# Antibody Fv designs against a DUF4298 domain-containing protein

The target is a DUF4298 domain-containing protein from Pasteurellaceae.

Target sequence: MLSKARLEQITKMEDILNETNDFLAEAEAFLEKWQAFLPKMETLERYYFDGDWREDYAAYEQGEIPPDLPCGVLGEDPVFNASVMQRELAVQWLKLISRILDNNK

Starting Fv, numbered sequentially along its heavy (H:) and light (L:) chains: VH: QVELVQSGAEVKKPGESLKISCKGSGYNFTESWVGWVRQAPGKGLEWMGIILPLYNIPRYSPSFQGQVTISADKSISTAYLQWSSLKASDTAMYYCARIRPHFGSLFPGYWGQGTLVTVSS VL: DIALTQPASVSGSPGQSITISCTGTSSDIVDMDHVSWYQQHPGKAPKLMIYEASKRASGVSNRFSGSKSGNTASLTISGLQAEDEADYYCSSSSATLLTIVFGGGTKLTVL

Predicted complex (target, then binder):
Amino acid sequence: MLSKARLEQITKMEDILNETNDFLAEAEAFLEKWQAFLPKMETLERYYFDGDWREDYAAYEQGEIPPDLPCGVLGEDPVFNASVMQRELAVQWLKLISRILDNNK
Amino acid sequence: QVELVQSGAEVKKPGESLKISCKGSGYNFTESWVGWVRQAPGKGLEWMGIILPLYNIPRYSPSFQGQVTISADKSISTAYLQWSSLKASDTAMYYCARIRPHFGSLFPGYWGQGTLVTVSS
Amino acid sequence: DIALTQPASVSGSPGQSITISCTGTSSDIVDMDHVSWYQQHPGKAPKLMIYEASKRASGVSNRFSGSKSGNTASLTISGLQAEDEADYYCSSSSATLLTIVFGGGTKLTVL
């Protein structure tokens, strides 16, 4: 018969394992979600950096956009900020991944 | 009207800490990048780093990484530049600026009035 | 290190035109298509004059113009006036690296 202290440790490790499994399931689901979202981000970035955004921005400045059309996307900052934030998050993920994969030997 | 108002001049000794501020008004501070620029007496402009208050994650020039801390408090529309231990070589004018992203480039569009920091024994 | 090179000084007489150059000397972080220019009078903050190599900032006189050719951007001031005497800086950036670079500055003297 194992000691009470050892049984309590087993229970604690079982609880941590359950938390770990839940966390990893959420992480896997989010990874899939982010990967599936990339085409939308790429579409938005092409519009801003390489597409018609410049012409639409000029039209906005000249009052050619209907006033009741939501056009927050024509602000100078929002699309740029989103693009930069995704890149900054990717850098933080690379640092985390490097730490996880680091050789403990 | 876009305005960046910086805290007043500081006279400090080596080894002291300091936090200077830059308060933005007349625009969406939370969603606009804030940059910091140093100008040593009689010298040119030096880029220090940038922050987007919305996410509060700073990015530093390699020359200033680990030397200063850039932060923001979006609730009071204020960005900060902070030293934990000042050196005499930190004597300079410090400008904050609203950074405008435009067609994939970054440039300081509006500048604060500057904060003179003097570090001497 | 230096990625944008400017002459240390230039001079001209009232009414003349002068040109200040800004040459990219290295690295992927410099984009000459998006150079900006700043004017700084003694004791004052820099003022944006030109962005996107050639677009004038709001309120800037049409005597100021910007251009680029290859890896060199140029600021031209026509009809030179005494108040144009100042330091001038070019700047470029990398949006990917979130970094900005300034040239060393050019002192303009009006004789």

All structures and outcomes here are computed predictions, with nothing measured in a laboratory.

## Design 1: glycine in place of H:Arg59, glutamine in place of H:Arg100, phenylalanine in place of L:Leu98

In the starting Fv, H:Arg59 (CDR-H2) and H:Arg100 (CDR-H3) form salt bridges with target Glu88 and Glu76, respectively; target residues carry no prefix. L:Leu98 (CDR-L3) rests against Val84.

The design ranks worse than its parent, the starting Fv. Its pose is too uncertain to assign contacts, though removing two charge pairs is a plausible cost.

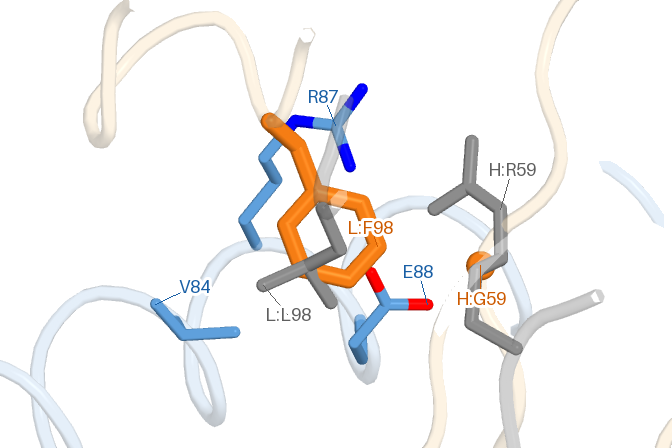
Phenylalanine in place of L:Leu98 and glycine in place of H:Arg59 near Val84, Arg87 and Glu88, with old side chains gray, new ones orange and target residues blue. The close-ups each come from a single predicted structure, whose polar contacts are dashed; the text goes by what most predictions agree on, which may be fewer bonds.

## Design 2: aspartate in place of H:Glu31, valine in place of H:Ile57

Both mutations remove one carbon. H:Glu31 (CDR-H1) makes a backbone hydrogen bond with Asn81, while H:Ile57 (CDR-H2) has no consistent target contact.

This is a poorer predicted binder, so the parent stays. Without a reliable pose, the loss goes unexplained.

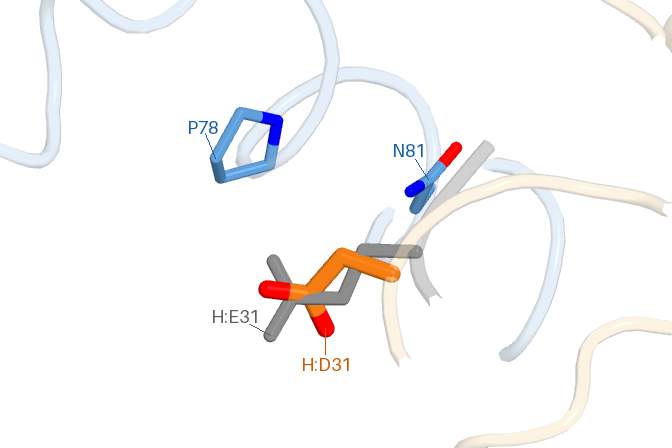
Aspartate in place of H:Glu31, with Pro78 and Asn81.

## Design 3: lysine in place of H:Ser32, valine in place of H:Pro101

H:Ser32 (CDR-H1) hydrogen-bonds to Asp77, and H:Pro101 (CDR-H3) lies against Asp77 and Phe80.

The modelled interface improves greatly, and this design becomes the parent. Lysine lies along Asp77 and forms a salt bridge with it, while valine keeps both of proline's contacts. Elsewhere, H:Phe103 reaches Tyr57 and L:Glu52 loses its salt bridge with Arg54. The new charge pair or a less constrained loop could be responsible.

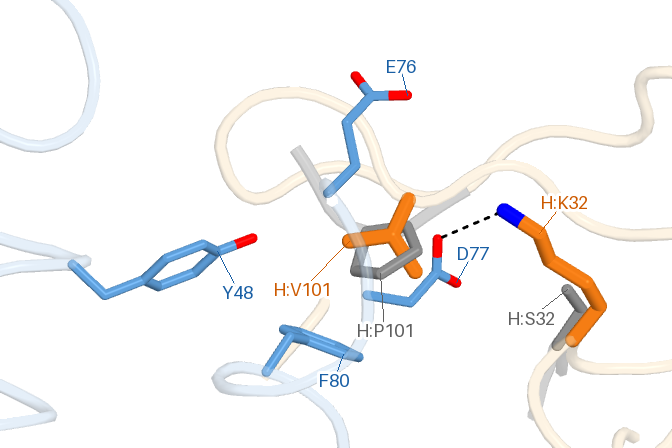
Valine in place of H:Pro101 and lysine in place of H:Ser32, with Tyr48, Glu76, Asp77 and Phe80.

## Design 4: methionine in place of H:Tyr55, proline in place of H:Phe103

H:Tyr55 (CDR-H2) contacts Met85. H:Phe103 (CDR-H3) sits against the helical residues Trp53, Arg54 and Tyr57.

The design ranks better, and both mutations carry forward. Methionine spans Val84 and Met85. Proline meets Tyr48, Trp53 and Arg54, adding a backbone hydrogen bond with Arg54. H:His102 settles against Tyr57 and Glu76, and L:Glu52 recovers its salt bridge, although H:Val101 leaves Asp77. A smaller residue at H:103 may let the backbone approach the helix, and flexible methionine may suit its nonpolar neighbours.

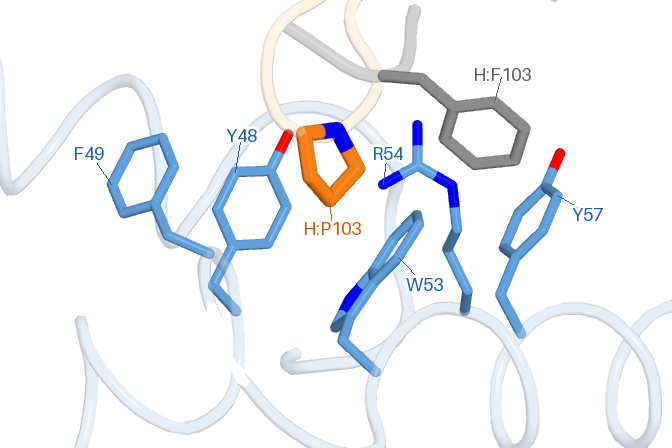
Proline in place of H:Phe103, with Tyr48, Phe49, Trp53, Arg54 and Tyr57.

## Design 5: leucine in place of H:Trp33, threonine in place of L:Glu52

H:Trp33 (CDR-H1) covers Phe80 and Val84 and hydrogen-bonds to Asn81. L:Glu52 (CDR-L2) pairs with Arg54.

The modelled interface deteriorates sharply, and the parent is retained. Leucine reaches only Phe80, threonine has no lasting contact, and H:Met55 shifts from Val84 to Glu88. Leucine lacks tryptophan's broad ring and hydrogen-bond donor, which probably matters, but the lost salt bridge could contribute too.

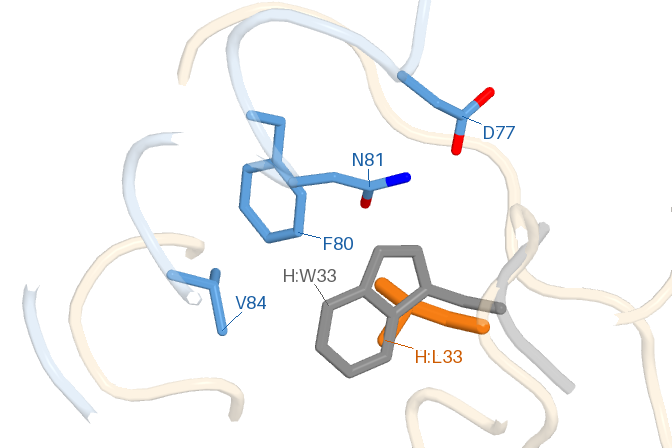
Leucine in place of H:Trp33, with Asp77, Phe80, Asn81 and Val84.

## Design 6: aspartate in place of H:Glu31, proline in place of H:Leu54, glycine in place of H:Arg59

H:Glu31 has its backbone bond with Asn81, H:Leu54 (CDR-H2) grazes Met85, and H:Arg59 pairs with Glu88.

The result ranks worse and is set aside. Aspartate preserves the backbone bond, but neither proline nor glycine engages the target. Losing the Glu88 salt bridge is a likely cause, consistent with design 1, though proline may also strain the loop.

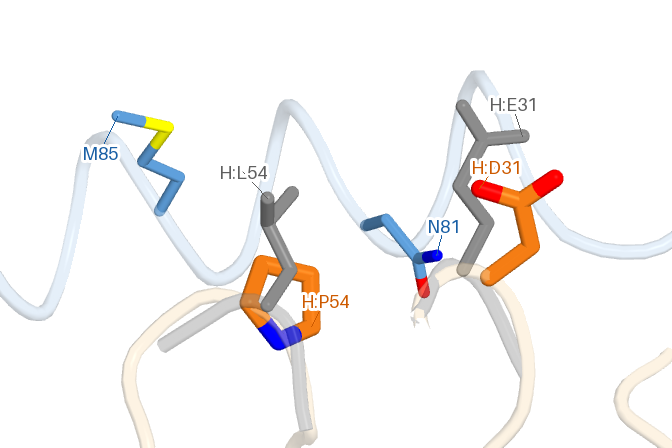
Aspartate in place of H:Glu31 and proline in place of H:Leu54, with Asn81 and Met85.

## Design 7: serine in place of H:Leu52, tryptophan in place of H:Val101

H:Leu52 (CDR-H2) leans on Asn81, and H:Val101 on Phe80.

Together the mutations give a much poorer predicted binder, and neither is kept. Serine loses the Asn81 contact. Tryptophan still meets Phe80, but H:Leu106 no longer does, suggesting that the large ring crowds out a neighbour.

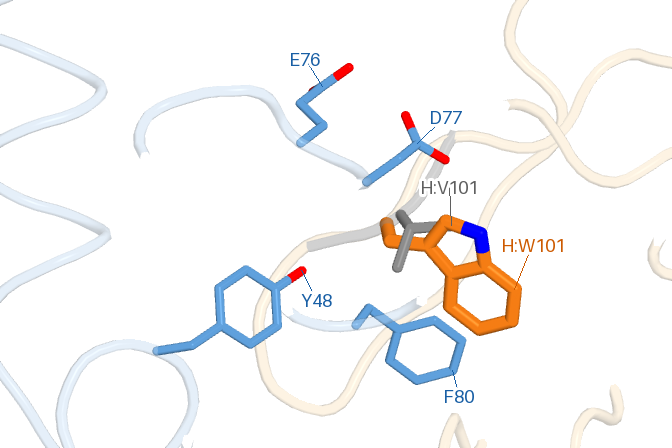
Tryptophan in place of H:Val101, with Tyr48, Glu76, Asp77 and Phe80.

## Design 8: tyrosine in place of H:Lys32, glutamine in place of L:Glu52

Both parent residues form salt bridges, H:Lys32 with Asp77 and L:Glu52 with Arg54.

The modelled interface deteriorates, so the parent stands. Tyrosine rests on Asp77 and glutamine hydrogen-bonds to Arg54, but neither offers a charge. H:Val101 regains Asp77, while H:Met55 loses Val84. Neutral contacts seem not to make up for the two salt bridges together.

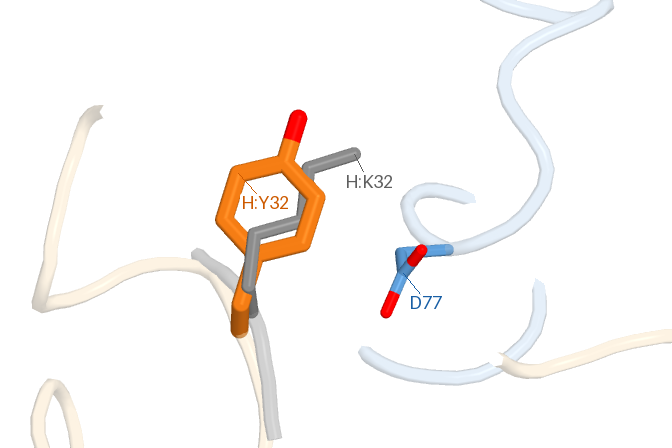
Tyrosine in place of H:Lys32, with Asp77.

## Design 9: tyrosine in place of H:Met55, glycine in place of H:Val101

H:Met55 lies across Val84 and Met85, and H:Val101 touches Phe80.

This design ranks far worse and is dropped. Tyrosine contacts Asn81 and Met85, while glycine leaves Phe80 and only brushes Tyr48 and Glu76. Having no side chain at H:101 probably leaves a gap beside Phe80, although tyrosine's share cannot be separated.

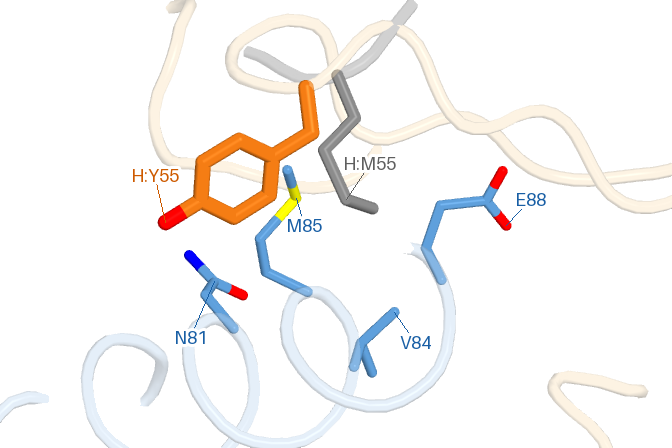
Tyrosine in place of H:Met55, with Asn81, Val84, Met85 and Glu88.

## Design 10: serine in place of H:Lys32, glycine in place of H:Pro103, aspartate in place of L:Glu52

H:Lys32 pairs with Asp77, and L:Glu52 with Arg54. H:Pro103 contacts Tyr48, Trp53 and Arg54, with a backbone bond to the arginine.

The combination is a better predicted binder and becomes the parent. Glycine makes backbone hydrogen bonds with both Tyr48 and Arg54. Aspartate keeps the salt bridge and also packs against Arg54, which gains a backbone bond with H:His102 and a hydrogen bond with H:Ser105. The like charge of L:Lys55 is no longer close to Arg54, and H:Met55 reaches Glu88.

Serine hardly reaches Asp77, so lysine's salt bridge is dispensable in this setting. The richer network around Arg54, perhaps allowed by glycine's flexibility and the shorter acid, appears to outweigh its loss.

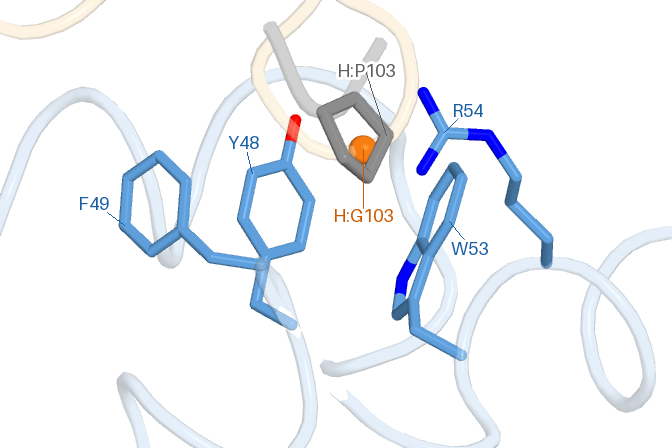
Glycine in place of H:Pro103, with Tyr48, Phe49, Trp53 and Arg54.

## Design 11: aspartate in place of H:Glu31, lysine in place of H:Arg100

Both mutations conserve charge. H:Glu31 has a backbone bond with Asn81, and H:Arg100 a salt bridge with Glu76.

The design ranks worse, leaving the parent in place. Both interactions survive, so the contacts do not explain the result. Aspartate at H:31 also appears in designs 2 and 6, but never alone.

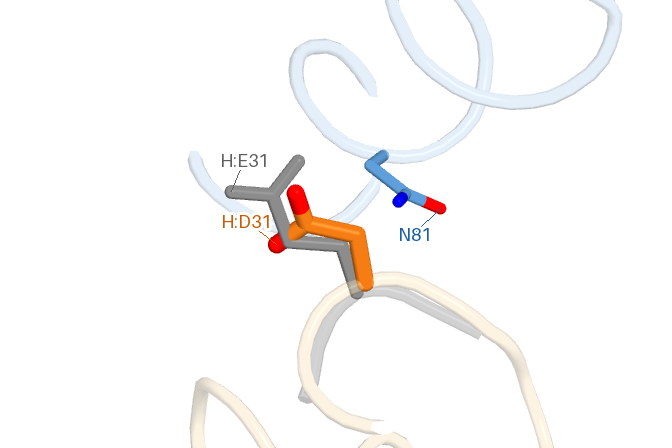
Aspartate in place of H:Glu31, with Asn81.

## Design 12: valine in place of both H:Trp33 and H:Gly103

H:Trp33 engages Phe80, Asn81 and Val84, while H:Gly103 has backbone bonds with Tyr48 and Arg54.

Here the modelled interface deteriorates greatly, and both mutations are discarded. H:Val33 only skims Phe80, and H:Leu52 loses Asn81. H:Val103 keeps the Tyr48 bond and lies against Trp53 and Arg54, but Arg54 loses its hydrogen bonds with H:102, H:103 and H:105. A salt bridge gained between H:Arg98 and Asp77 does not compensate. Too little bulk at H:33 and too much at H:103 may both contribute.

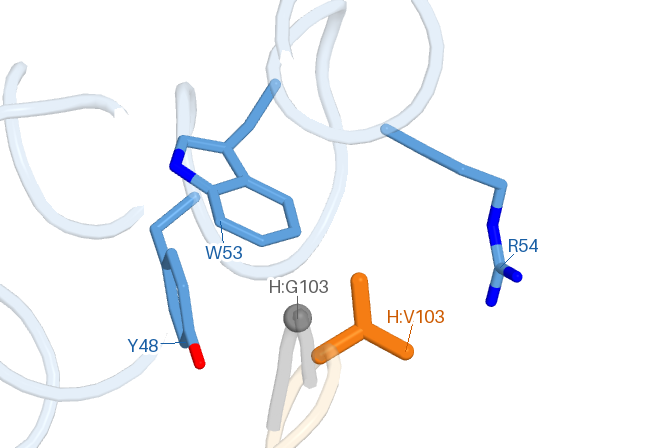
Valine in place of H:Gly103, with Tyr48, Trp53 and Arg54.

## Design 13: alanine in place of H:Gly103, tryptophan in place of H:Leu106, asparagine in place of L:His34

H:Gly103 bonds with Tyr48 and Arg54, H:Leu106 (CDR-H3) touches Phe80, and L:His34 (CDR-L1) flanks Arg54.

This is a far poorer predicted binder, and the parent remains. Alanine contacts Trp53 and Arg54, yet the same three hydrogen bonds disappear as with valine. Asparagine makes no stable contact, and L:Asp52 stops packing against Arg54. Tryptophan retains Phe80. Even a methyl group at H:103 may disturb the Arg54 network, though the other mutations could share the cost.

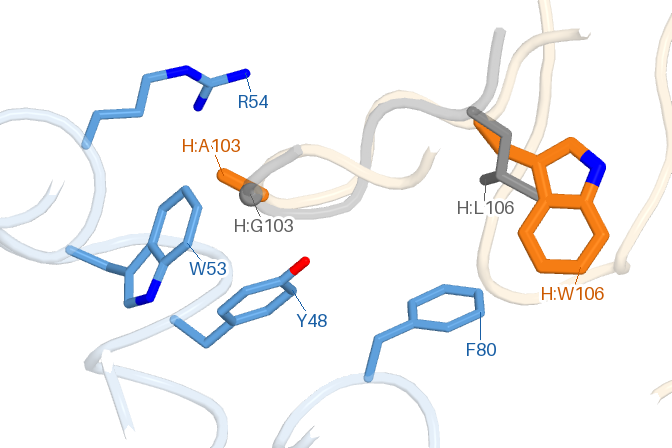
Alanine in place of H:Gly103 and tryptophan in place of H:Leu106, with Tyr48, Trp53, Arg54 and Phe80.

## Design 14: tyrosine in place of H:Met55, asparagine in place of H:Val101, tyrosine in place of L:His34

In this parent, H:Met55 contacts Met85 and Glu88, H:Val101 meets Phe80, and L:His34 lies against Arg54.

The ranking is essentially unchanged, so the parent is kept. H:Tyr55 retains Met85, and L:Tyr34 retains Arg54. Asparagine still touches Phe80 and adds hydrogen bonds with Tyr48 and Glu76, while Arg54 loses its bond with H:Gly103 and its packing with L:Asp52. Gains and losses may roughly cancel.

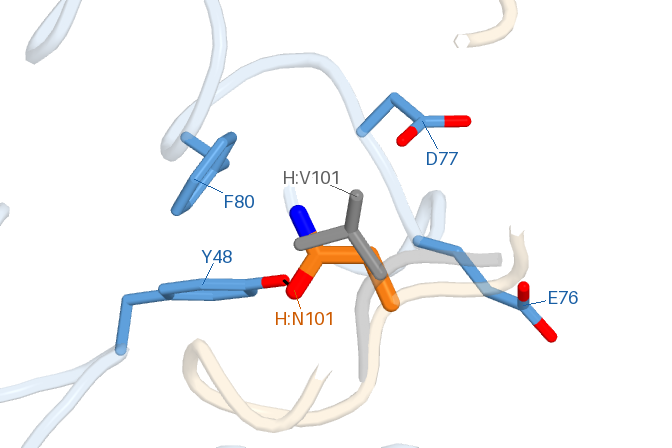
Asparagine in place of H:Val101, with Tyr48, Glu76, Asp77 and Phe80.

## Design 15: alanine in place of H:Arg100, threonine in place of H:Leu106

H:Arg100 pairs with Glu76 in a target loop, and H:Leu106 rests on Phe80.

The design ranks far worse and is not carried forward. Alanine loses the Glu76 contact, while threonine still meets Phe80. The missing salt bridge is the most visible explanation, though threonine also offers less nonpolar surface.

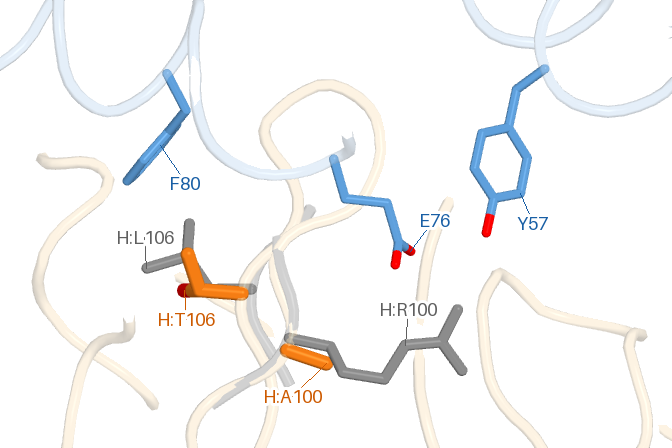
Threonine in place of H:Leu106 and alanine in place of H:Arg100, with Tyr57, Glu76 and Phe80.

## The resulting Fv

Design 10 is the best overall and ranks far better than the start, with moderate confidence in its predicted interface. It carries methionine in place of H:Tyr55, valine in place of H:Pro101, glycine in place of H:Phe103 and aspartate in place of L:Glu52. H:32 is serine again.

Final sequence: VH: QVELVQSGAEVKKPGESLKISCKGSGYNFTESWVGWVRQAPGKGLEWMGIILPLMNIPRYSPSFQGQVTISADKSISTAYLQWSSLKASDTAMYYCARIRVHGGSLFPGYWGQGTLVTVSS VL: DIALTQPASVSGSPGQSITISCTGTSSDIVDMDHVSWYQQHPGKAPKLMIYDASKRASGVSNRFSGSKSGNTASLTISGLQAEDEADYYCSSSSATLLTIVFGGGTKLTVL

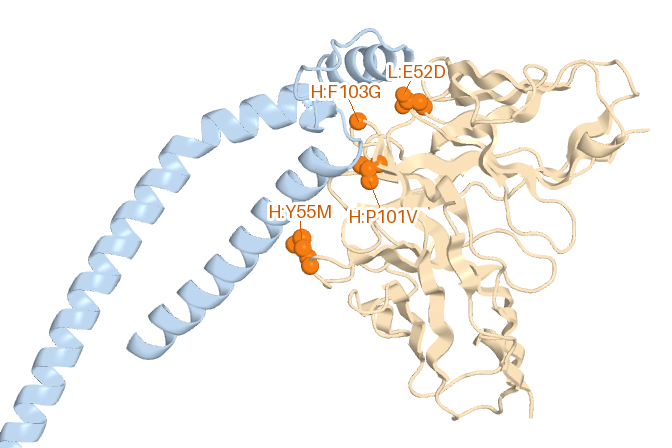
The whole final complex, with the target pale blue, the binder pale orange and side chains that differ from the start as orange spheres.

## What the target wants from a binder

Because mutations come in groups, these preferences are inferences. Around Phe80, Asn81, Val84 and Met85, the predictions favor tryptophan at H:33, supported by leucines at H:52, H:106 and L:98. Methionine suits H:55, with tyrosine tolerated in one combination. H:101 does best with a modest side chain that reaches Phe80, such as valine or asparagine.

Around Arg54, they favor glycine at H:103, hydrogen bonds from H:His102 and H:Ser105, aspartate at L:52 and an aromatic ring at L:34. Arginines at H:59 and H:100 complement Glu88 and Glu76, whereas a salt bridge to Asp77 appears optional.

The predictions argue against shrinking H:Trp33 or H:Leu52, putting glycine or tryptophan at H:101, adding a side chain at H:103, neutralizing L:52 or replacing either arginine. Aspartate at H:31 also merits caution, since every design carrying it ranks worse than its parent.